Client: The target is glutathionyl-hydroquinone reductase YqjG from Alphaproteobacteria: MVYMPKILIGGALHERPVEADGTFRRMPSSYRHEISKSPDAMFPAAKGRYHLYLSKACPWCHGVELVISLKGLQETISITWMDPLSSQDGWVLKKNVAGEVAGAPQVDFLYQVYQYFAPDYTGPITVPLLIDRDRGQIVSTESAEMMRMFNSSFNGLGAMGPELYPDELVQEIDRITDMIQAPIREGVYRAGFASSQQAYCEAVFALFDALEQVEQVLTSRRFLAGEQITEVDLKFYPTLVRFDAVYVTHFKADYKRISDYPALTRYFDEISALPDVTSTIDMPQIREHYFRSHTHINPTGIIPIGPAHSLVGYSRQGGTV

The starting minibinder is: MTDDEALAWMREQGPRMEERHARLRSGEADPLDPDLEPIEELLTPEERAEPDADADAFLDEER

A model of the two together, with the target as the first chain:
Amino acid sequence: MVYMPKILIGGALHERPVEADGTFRRMPSSYRHEISKSPDAMFPAAKGRYHLYLSKACPWCHGVELVISLKGLQETISITWMDPLSSQDGWVLKKNVAGEVAGAPQVDFLYQVYQYFAPDYTGPITVPLLIDRDRGQIVSTESAEMMRMFNSSFNGLGAMGPELYPDELVQEIDRITDMIQAPIREGVYRAGFASSQQAYCEAVFALFDALEQVEQVLTSRRFLAGEQITEVDLKFYPTLVRFDAVYVTHFKADYKRISDYPALTRYFDEISALPDVTSTIDMPQIREHYFRSHTHINPTGIIPIGPAHSLVGYSRQGGTV
Amino acid sequence: MTDDEALAWMREQGPRMEERHARLRSGEADPLDPDLEPIEELLTPEERAEPDADADAFLDEER
């Protein structure tokens, strides 16, 4: 049985409505608040106040987790993890084996978390999800905005690590973000979930053209925006993690592998060598999610064996990192 | 396009994409040039595919 992601309409779980032409309309998020350093803000930065719902499998959640890891926020922001295997009713919370999280509902499904914090919610049921436990409110559903606010808002509370959105690089970071967002980060999904040969062809050409462009940029740059790591590298790295191990086979993104791109391979390996980066990768959960949850693409649920190179390293230099 | 027409189109466009990629690798084309023609305009048939509801639904769930 093939499932399609459901949504909430007025707090009730529904099949996705389809427009008369066979399309559907993406609803913008109604939750785009920001945690702020100001103690007078609606959502002031505070240790132990904010809670995230994340999936190890989701590449957008992975970008958020990377910022938390590099900024040392593991003890500041609490996390509930999704089960890698999605259900017909969407994301399933991993069973809590360590006890309850105060101010969080005892439910099994992510849609029930949305219902608890926003009883009239209309929209998609997504990770990441950021909650203020003190107000009992959704703060944000936007991963890029979470990455930005975690980069800056907790610096007065013991956060450490690099500035990921330095003023002098803002325009370059934003330009490269636009270069990769639609054709690469989203494009692998447009290729893999395409319902026509034409949609697949258009997506896969845009994808590999953008990858070639990024490859050439990285022949002369250490990181995407220059000589220092920034937020755009943390947005892109989750795609690279998943590309050869998942997207090549699962999404038919098979024109080239990342391991066929020397500069992208060096770039990936260099980011992987940073402290606390590879600890964010759970390839078994990632692969289970894609191969077993996407029954539209992979109805047998078979998880393939490859690739032969390490799950996190594209370079084969005779040792494991 | 029909699926058979899209397959034929894809096979015809592959060499054009590789020619463009060769220009990028040699430095004849600059990936950071704001005037670089988007690949979509170089290879796109007269009509683009309709938006794909299945792809957008799964992107929404994971974005």

Consultant: All structures and binding effects here are computational predictions, not experimental measurements.

Client: The first variant has Leu24→Glu and Phe58→Tyr. Binder Leu24 touches target Glu212, and Phe58 lies against target Met4, Pro5, Phe193 and His294. How would you characterise the binding outcome?

Consultant: Predicted binding is greatly impaired, and no reliable complex emerges. Glu24 may repel target Glu212, or the added hydroxyl may crowd a largely nonpolar site.

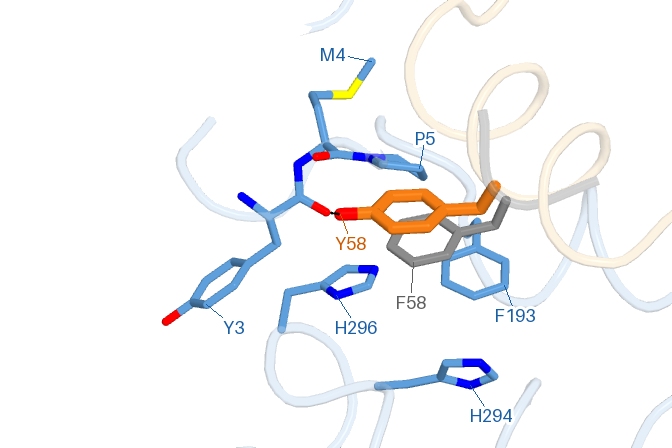
Phe58→Tyr near target Met4, Pro5, Phe193 and His294, with the old side chain gray, the new one orange and target residues blue. Here and below, any dashes link polar atoms that lie close in one sampled model; some don't hold up in repeat predictions, and the text doesn't count them.

Client: Take Leu24→Ile, Leu43→Ala and Arg63→Asp. Besides Leu24's contact, Leu43 touches target Phe205, while Arg63 meets target Trp60 and pairs with Glu186 near Arg26 and Arg190. Can these be regarded as beneficial?

Consultant: No, they are predicted to be strongly detrimental. The binder's placement becomes uncertain, so contacts cannot separate the effects of reshaping position 24, trimming 43 and reversing the charge at 63.

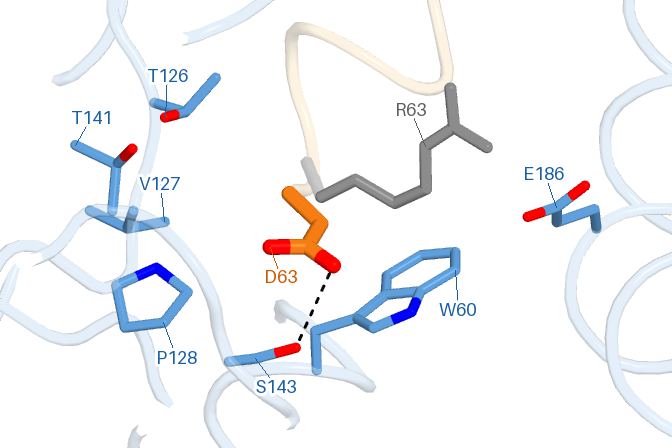
Arg63→Asp near target Trp60, Thr126 and Glu186.

Client: Binder Leu32 touches target Arg175 and Val217, and Asp54 touches target Met4. Where does Leu32→Met with Asp54→Gln land relative to the running best?

Consultant: On par, by prediction. Met32 also reaches target Ile176 and Met179, while Gln54 trades Met4 for Ser195 and a hydrogen bond to Phe193's backbone. Flexible methionine seems to fit, without a net advantage for the pair.

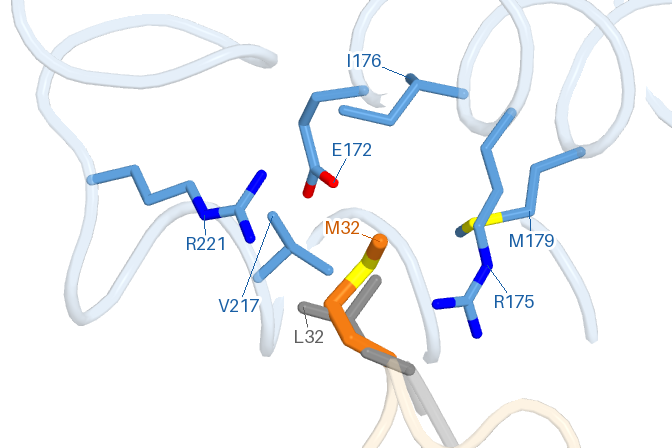
Leu32→Met near target Arg175, Ile176, Met179 and Val217.

Client: Binder Ala6 sits against target Gln197 and Gln198, Leu7 touches Gln197, and Glu47's backbone bonds to Gln198. Characterise the outcome of Ala6→Asn, Leu7→Ile and Glu47→Met.

Consultant: Modelled binding is impaired. Met47 keeps the backbone bond, but Asn6 retains only Gln198 and Ile7 has no lasting contact. Binder Met1 and Asp3 lose their hydrogen bonds too, suggesting that the start of the first helix loosens.

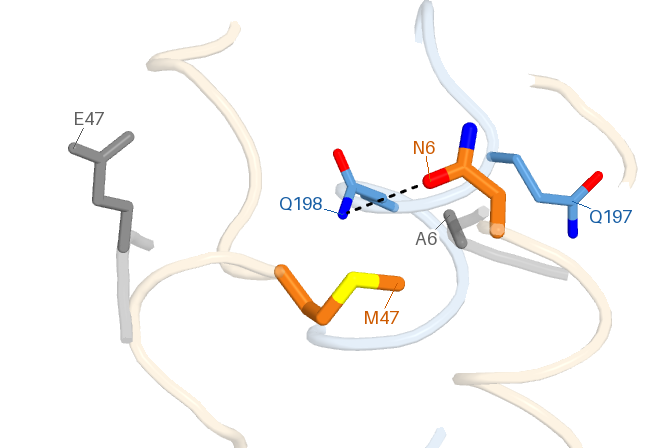
Ala6→Asn and Glu47→Met beside target Gln197 and Gln198.

Client: Binder Asp3 hydrogen-bonds to target Gln197's backbone, and Leu32 has a backbone bond to target Arg175 alongside its packing. Are Asp3→Ser and Leu32→Ile beneficial?

Consultant: No, they are expected to be detrimental. Ser3 touches Gln197 without the bond, and Ile32 touches Arg175 but loses both its bond and Val217. Serine may be too short, and isoleucine's branch near the backbone may fit less well than leucine or methionine.

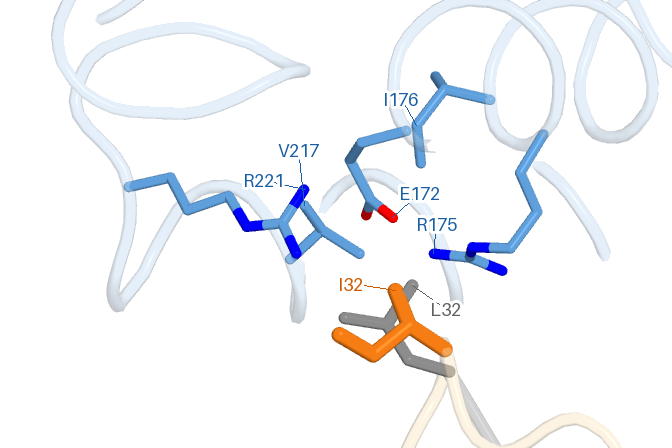
Leu32→Ile near target Arg175 and Val217.

Client: Binder Arg20 forms a salt bridge with target Asp209, and Ala6 rests against the target's two glutamines. Where does Ala6→His with Arg20→His land?

Consultant: Far below the running best in the predictions. His20 offers only a hydrogen bond to Asp209, as suits a shorter, mostly neutral side chain. His6 touches both glutamines, yet binder Met1 and Asp3 again lose their bonds. Either mutation could be responsible.

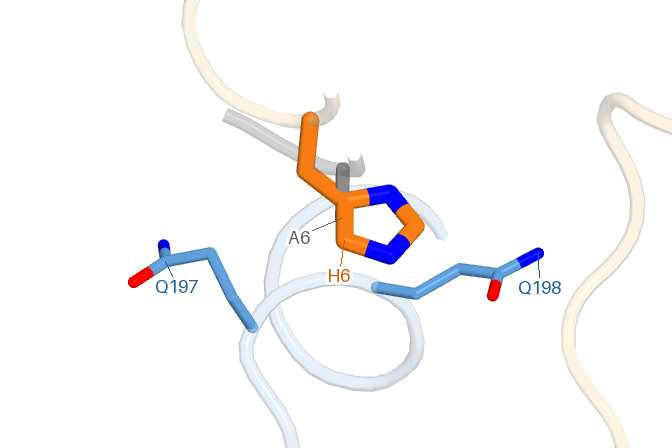
Ala6→His beside target Gln197 and Gln198.

Client: Asp3→Asn and Ala6→Arg both alter binder residues that touch target Gln197. What is the binding outcome?

Consultant: Impaired binding is predicted. Asn3 drifts out of contact, Arg6 keeps only Gln197, and binder Met1 and Leu7 disengage. Every larger residue tried at position 6 accompanies a loss of Met1's contacts, hinting that space is tight.

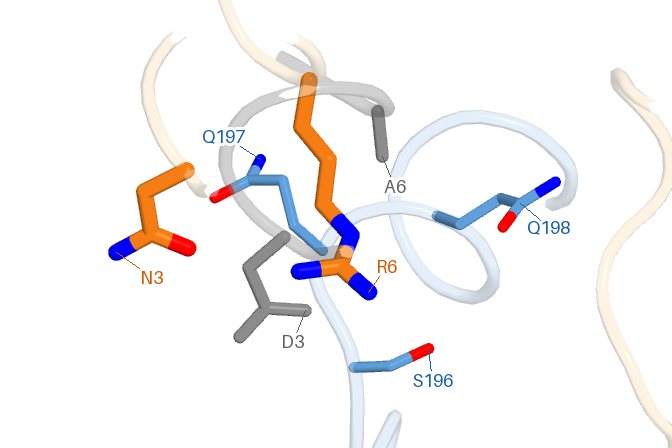
Ala6→Arg and Asp3→Asn near target Ser196, Gln197 and Gln198.

Client: Binder Arg25 pairs with target Glu212, Glu40 has no regular partner, and Ala53 touches target Thr23 and Phe24. Do Arg25→Asp, Glu40→Trp and Ala53→Tyr help engagement?

Consultant: No, the predicted harm is large, with no trustworthy binding arrangement. Asp25 could turn attraction to Glu212 into repulsion, and Tyr53 could be too bulky, but neither explanation is isolated.

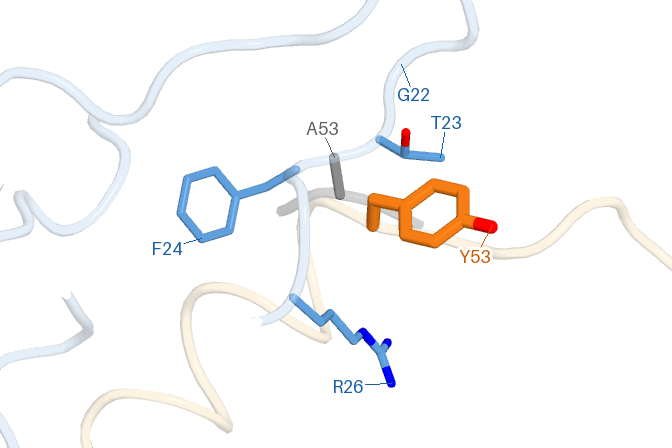
Ala53→Tyr near target Gly22, Thr23, Phe24 and Arg26.

Client: Binder Arg48 only grazes target Gln198 and Glu202. Glu61 touches target Pro5 and Trp91, bonding to the latter through its backbone. Where does Arg48→Lys with Glu61→Leu land?

Consultant: Level with the running best, as computed. Lys48 stays peripheral with the same charge, and Leu61 keeps Pro5 but loses Trp91, so that contact appears dispensable here.

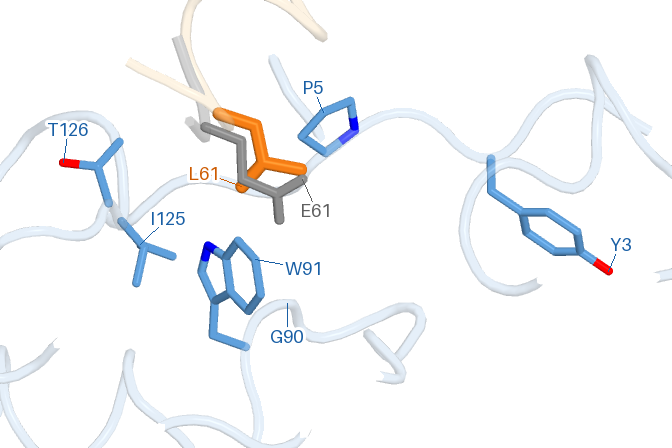
Glu61→Leu near target Pro5 and Trp91.

Client: Binder Ile39 touches target Ala206 and Asp209, Asp60 bridges target Arg16 and Arg26, and Arg63 pairs with target Glu186. Characterise Ile39→Ala, Asp60→Glu and Arg63→Tyr.

Consultant: Predicted binding is essentially unchanged. Ala39 shifts to target Phe205, Glu60 keeps the Arg16 bridge and meets Pro124, and Tyr63 stays against Trp60. The Glu186 bridge seems inessential, perhaps because removing arginine also relieves repulsion from nearby target arginines.

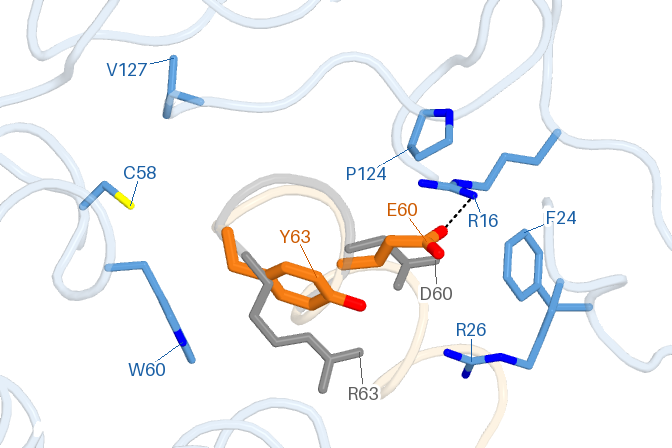
Arg63→Tyr and Asp60→Glu near target Arg16, Arg26, Trp60 and Pro124.

Client: Binder His21 hydrogen-bonds to target Asp209 and touches Glu212, while Ala53 sits against target Thr23 and Phe24. Are His21→Lys and Ala53→Ile beneficial?

Consultant: No, they are modelled as highly detrimental. Lys21 loses Asp209 and brings positive charge near target Lys256. Binder Glu18 loses its bond to target Tyr255, and Arg25 its bridge to Glu212. Ile53 keeps alanine's partners, so the disrupted polar network may be the cause, though bulk at 53 remains suspect.

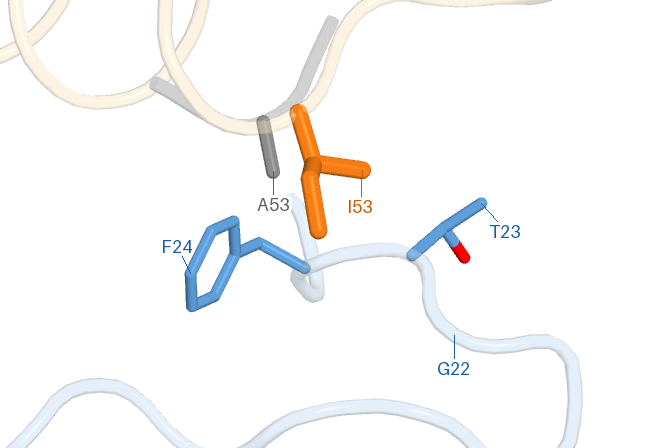
Ala53→Ile beside target Gly22, Thr23 and Phe24.

Client: Binder Glu41 makes no persistent contact, and Asp52 touches target Ala194 and hydrogen-bonds to Ser195. Where does Glu41→Gly with Asp52→Tyr land?

Consultant: Above the running best by prediction, so it takes over. Tyr52 lies against target Arg190, Ala199 and Ala203, hydrogen-bonding to Glu202 and Ala199's backbone. Its ring plausibly covers surface that aspartate cannot. Gly41 only brushes Glu202, but may help the loop rearrange, since binder Leu42 now engages target Gln198 and Glu202.

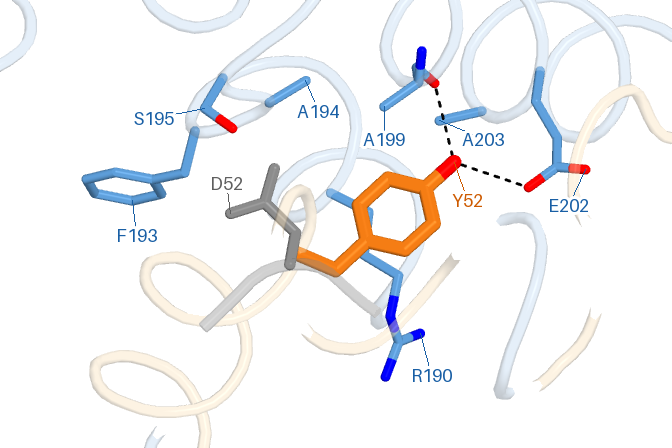
Asp52→Tyr among target Arg190, Ser195, Ala199, Glu202 and Ala203.

Client: In that design, Leu42 touches target Gln198 and bonds through its backbone to Glu202, while Asp54 meets target Met4 and Phe193. What is the outcome of Leu42→Ile and Asp54→Val?

Consultant: Predicted binding improves, and this becomes the running best. Ile42 adds packing against Glu202, and Val54 adds target Val2. Valine probably suits that hydrophobic patch better than aspartate or glutamine, though Ile42 may share the credit. Tyr52's bond to Glu202 disappears, so it seems unnecessary.

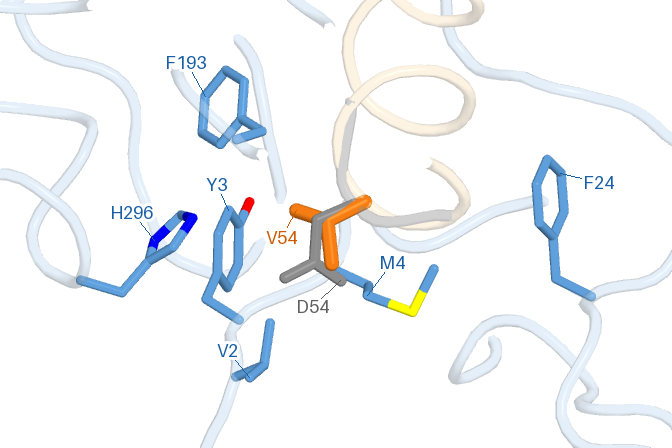
Asp54→Val near target Val2, Met4 and Phe193.

Client: Binder Leu7 touches target Gln197, and Leu24 now touches target Gln213. Can Leu7→Phe with Leu24→Val be considered beneficial?

Consultant: No, a large loss is predicted. Phe7 keeps Gln197 and Val24 moves to target Gln216, while binder Trp9, Met17 and Glu18 lose target Cys201, Phe208 and Tyr255, respectively. Every variant replacing Leu24 fares much worse, so it may help seat the helix, though it never changes alone.

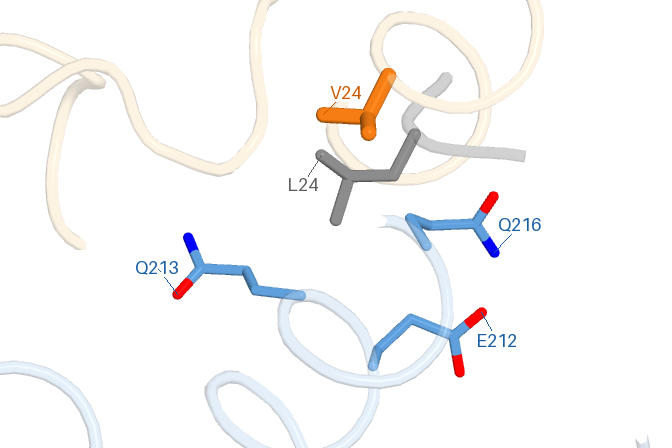
Leu24→Val near target Glu212, Gln213 and Gln216.

Client: Binder Asp35 has no stable contact, Ile39 touches target Phe205 and Asp209, and Pro51 touches target Ala199 and bonds backbone to backbone with Ser195. Where do Asp35→Ser, Ile39→Leu and Pro51→Tyr land?

Consultant: Above the running best in the predictions, and they are kept. Ser35 stays clear of the target and Leu39 keeps the same partners. Tyr51 retains the Ser195 bond and spreads over target Ser196, Gln198 and Ala199, while binder Ala49 gains a backbone bond with target Phe24. The broader ring is a plausible contributor, although not tested alone.

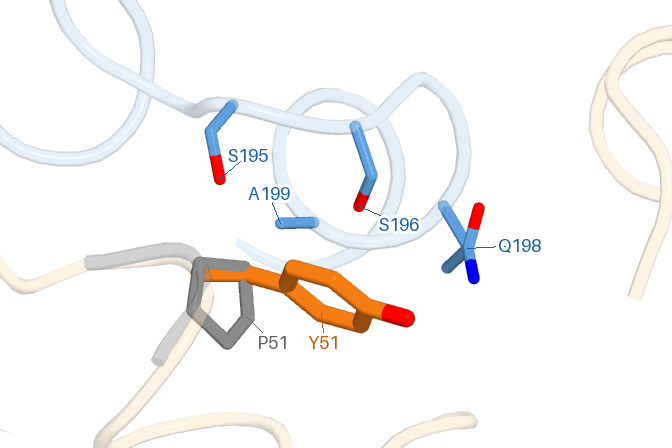
Pro51→Tyr beside target Ser195, Ser196, Gln198 and Ala199.

Client: Which design is best overall?

Consultant: That last one, predicted to bind far better than the start, with a confidently modelled interface. It carries Asp35→Ser, Ile39→Leu, Glu41→Gly, Leu42→Ile, Pro51→Tyr, Asp52→Tyr and Asp54→Val: MTDDEALAWMREQGPRMEERHARLRSGEADPLDPSLEPLEGILTPEERAEYYAVADAFLDEER

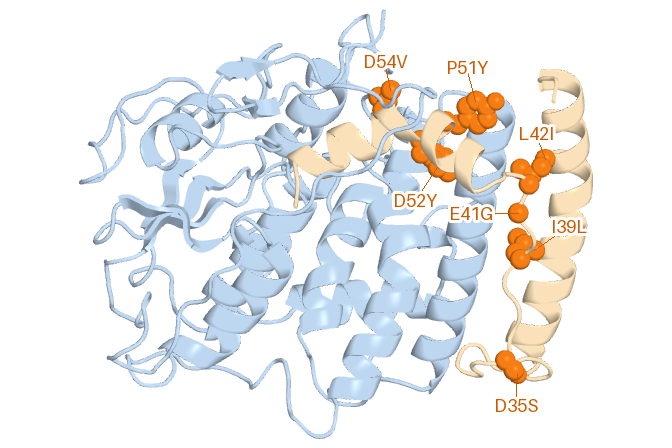
The final complex, with the target pale blue, the binder pale orange and side chains that differ from the start as orange spheres.

Client: What does this target want from a binder?

Consultant: The predictions favor hydrophobic cover for the target helix around Cys201 and Phe205, supplied by binder Trp9, Met10, Met17 and Leu39. Beside it, binder Arg20, His21 and Arg25 complement target Asp209 and Glu212, while Glu18 bonds to target Tyr255.

They also favor tyrosines at binder positions 51 and 52 around target Ala199, and nonpolar Val54 and Phe58 against target Phe193. Binder Asp56 and Asp60 supply negative charge for target Arg190, Arg16 and Arg26, and the binder's tail bonds through its backbone to target Thr126 and Val127.

Binder position 32 appears to accept leucine or methionine, and 39, 48 and 61 tolerate some change. The predictions argue against enlarging Ala6 or Ala53, replacing Asp3 or Leu24, or disturbing Arg20, His21 and Arg25, though each warning rests on variants with several mutations at once.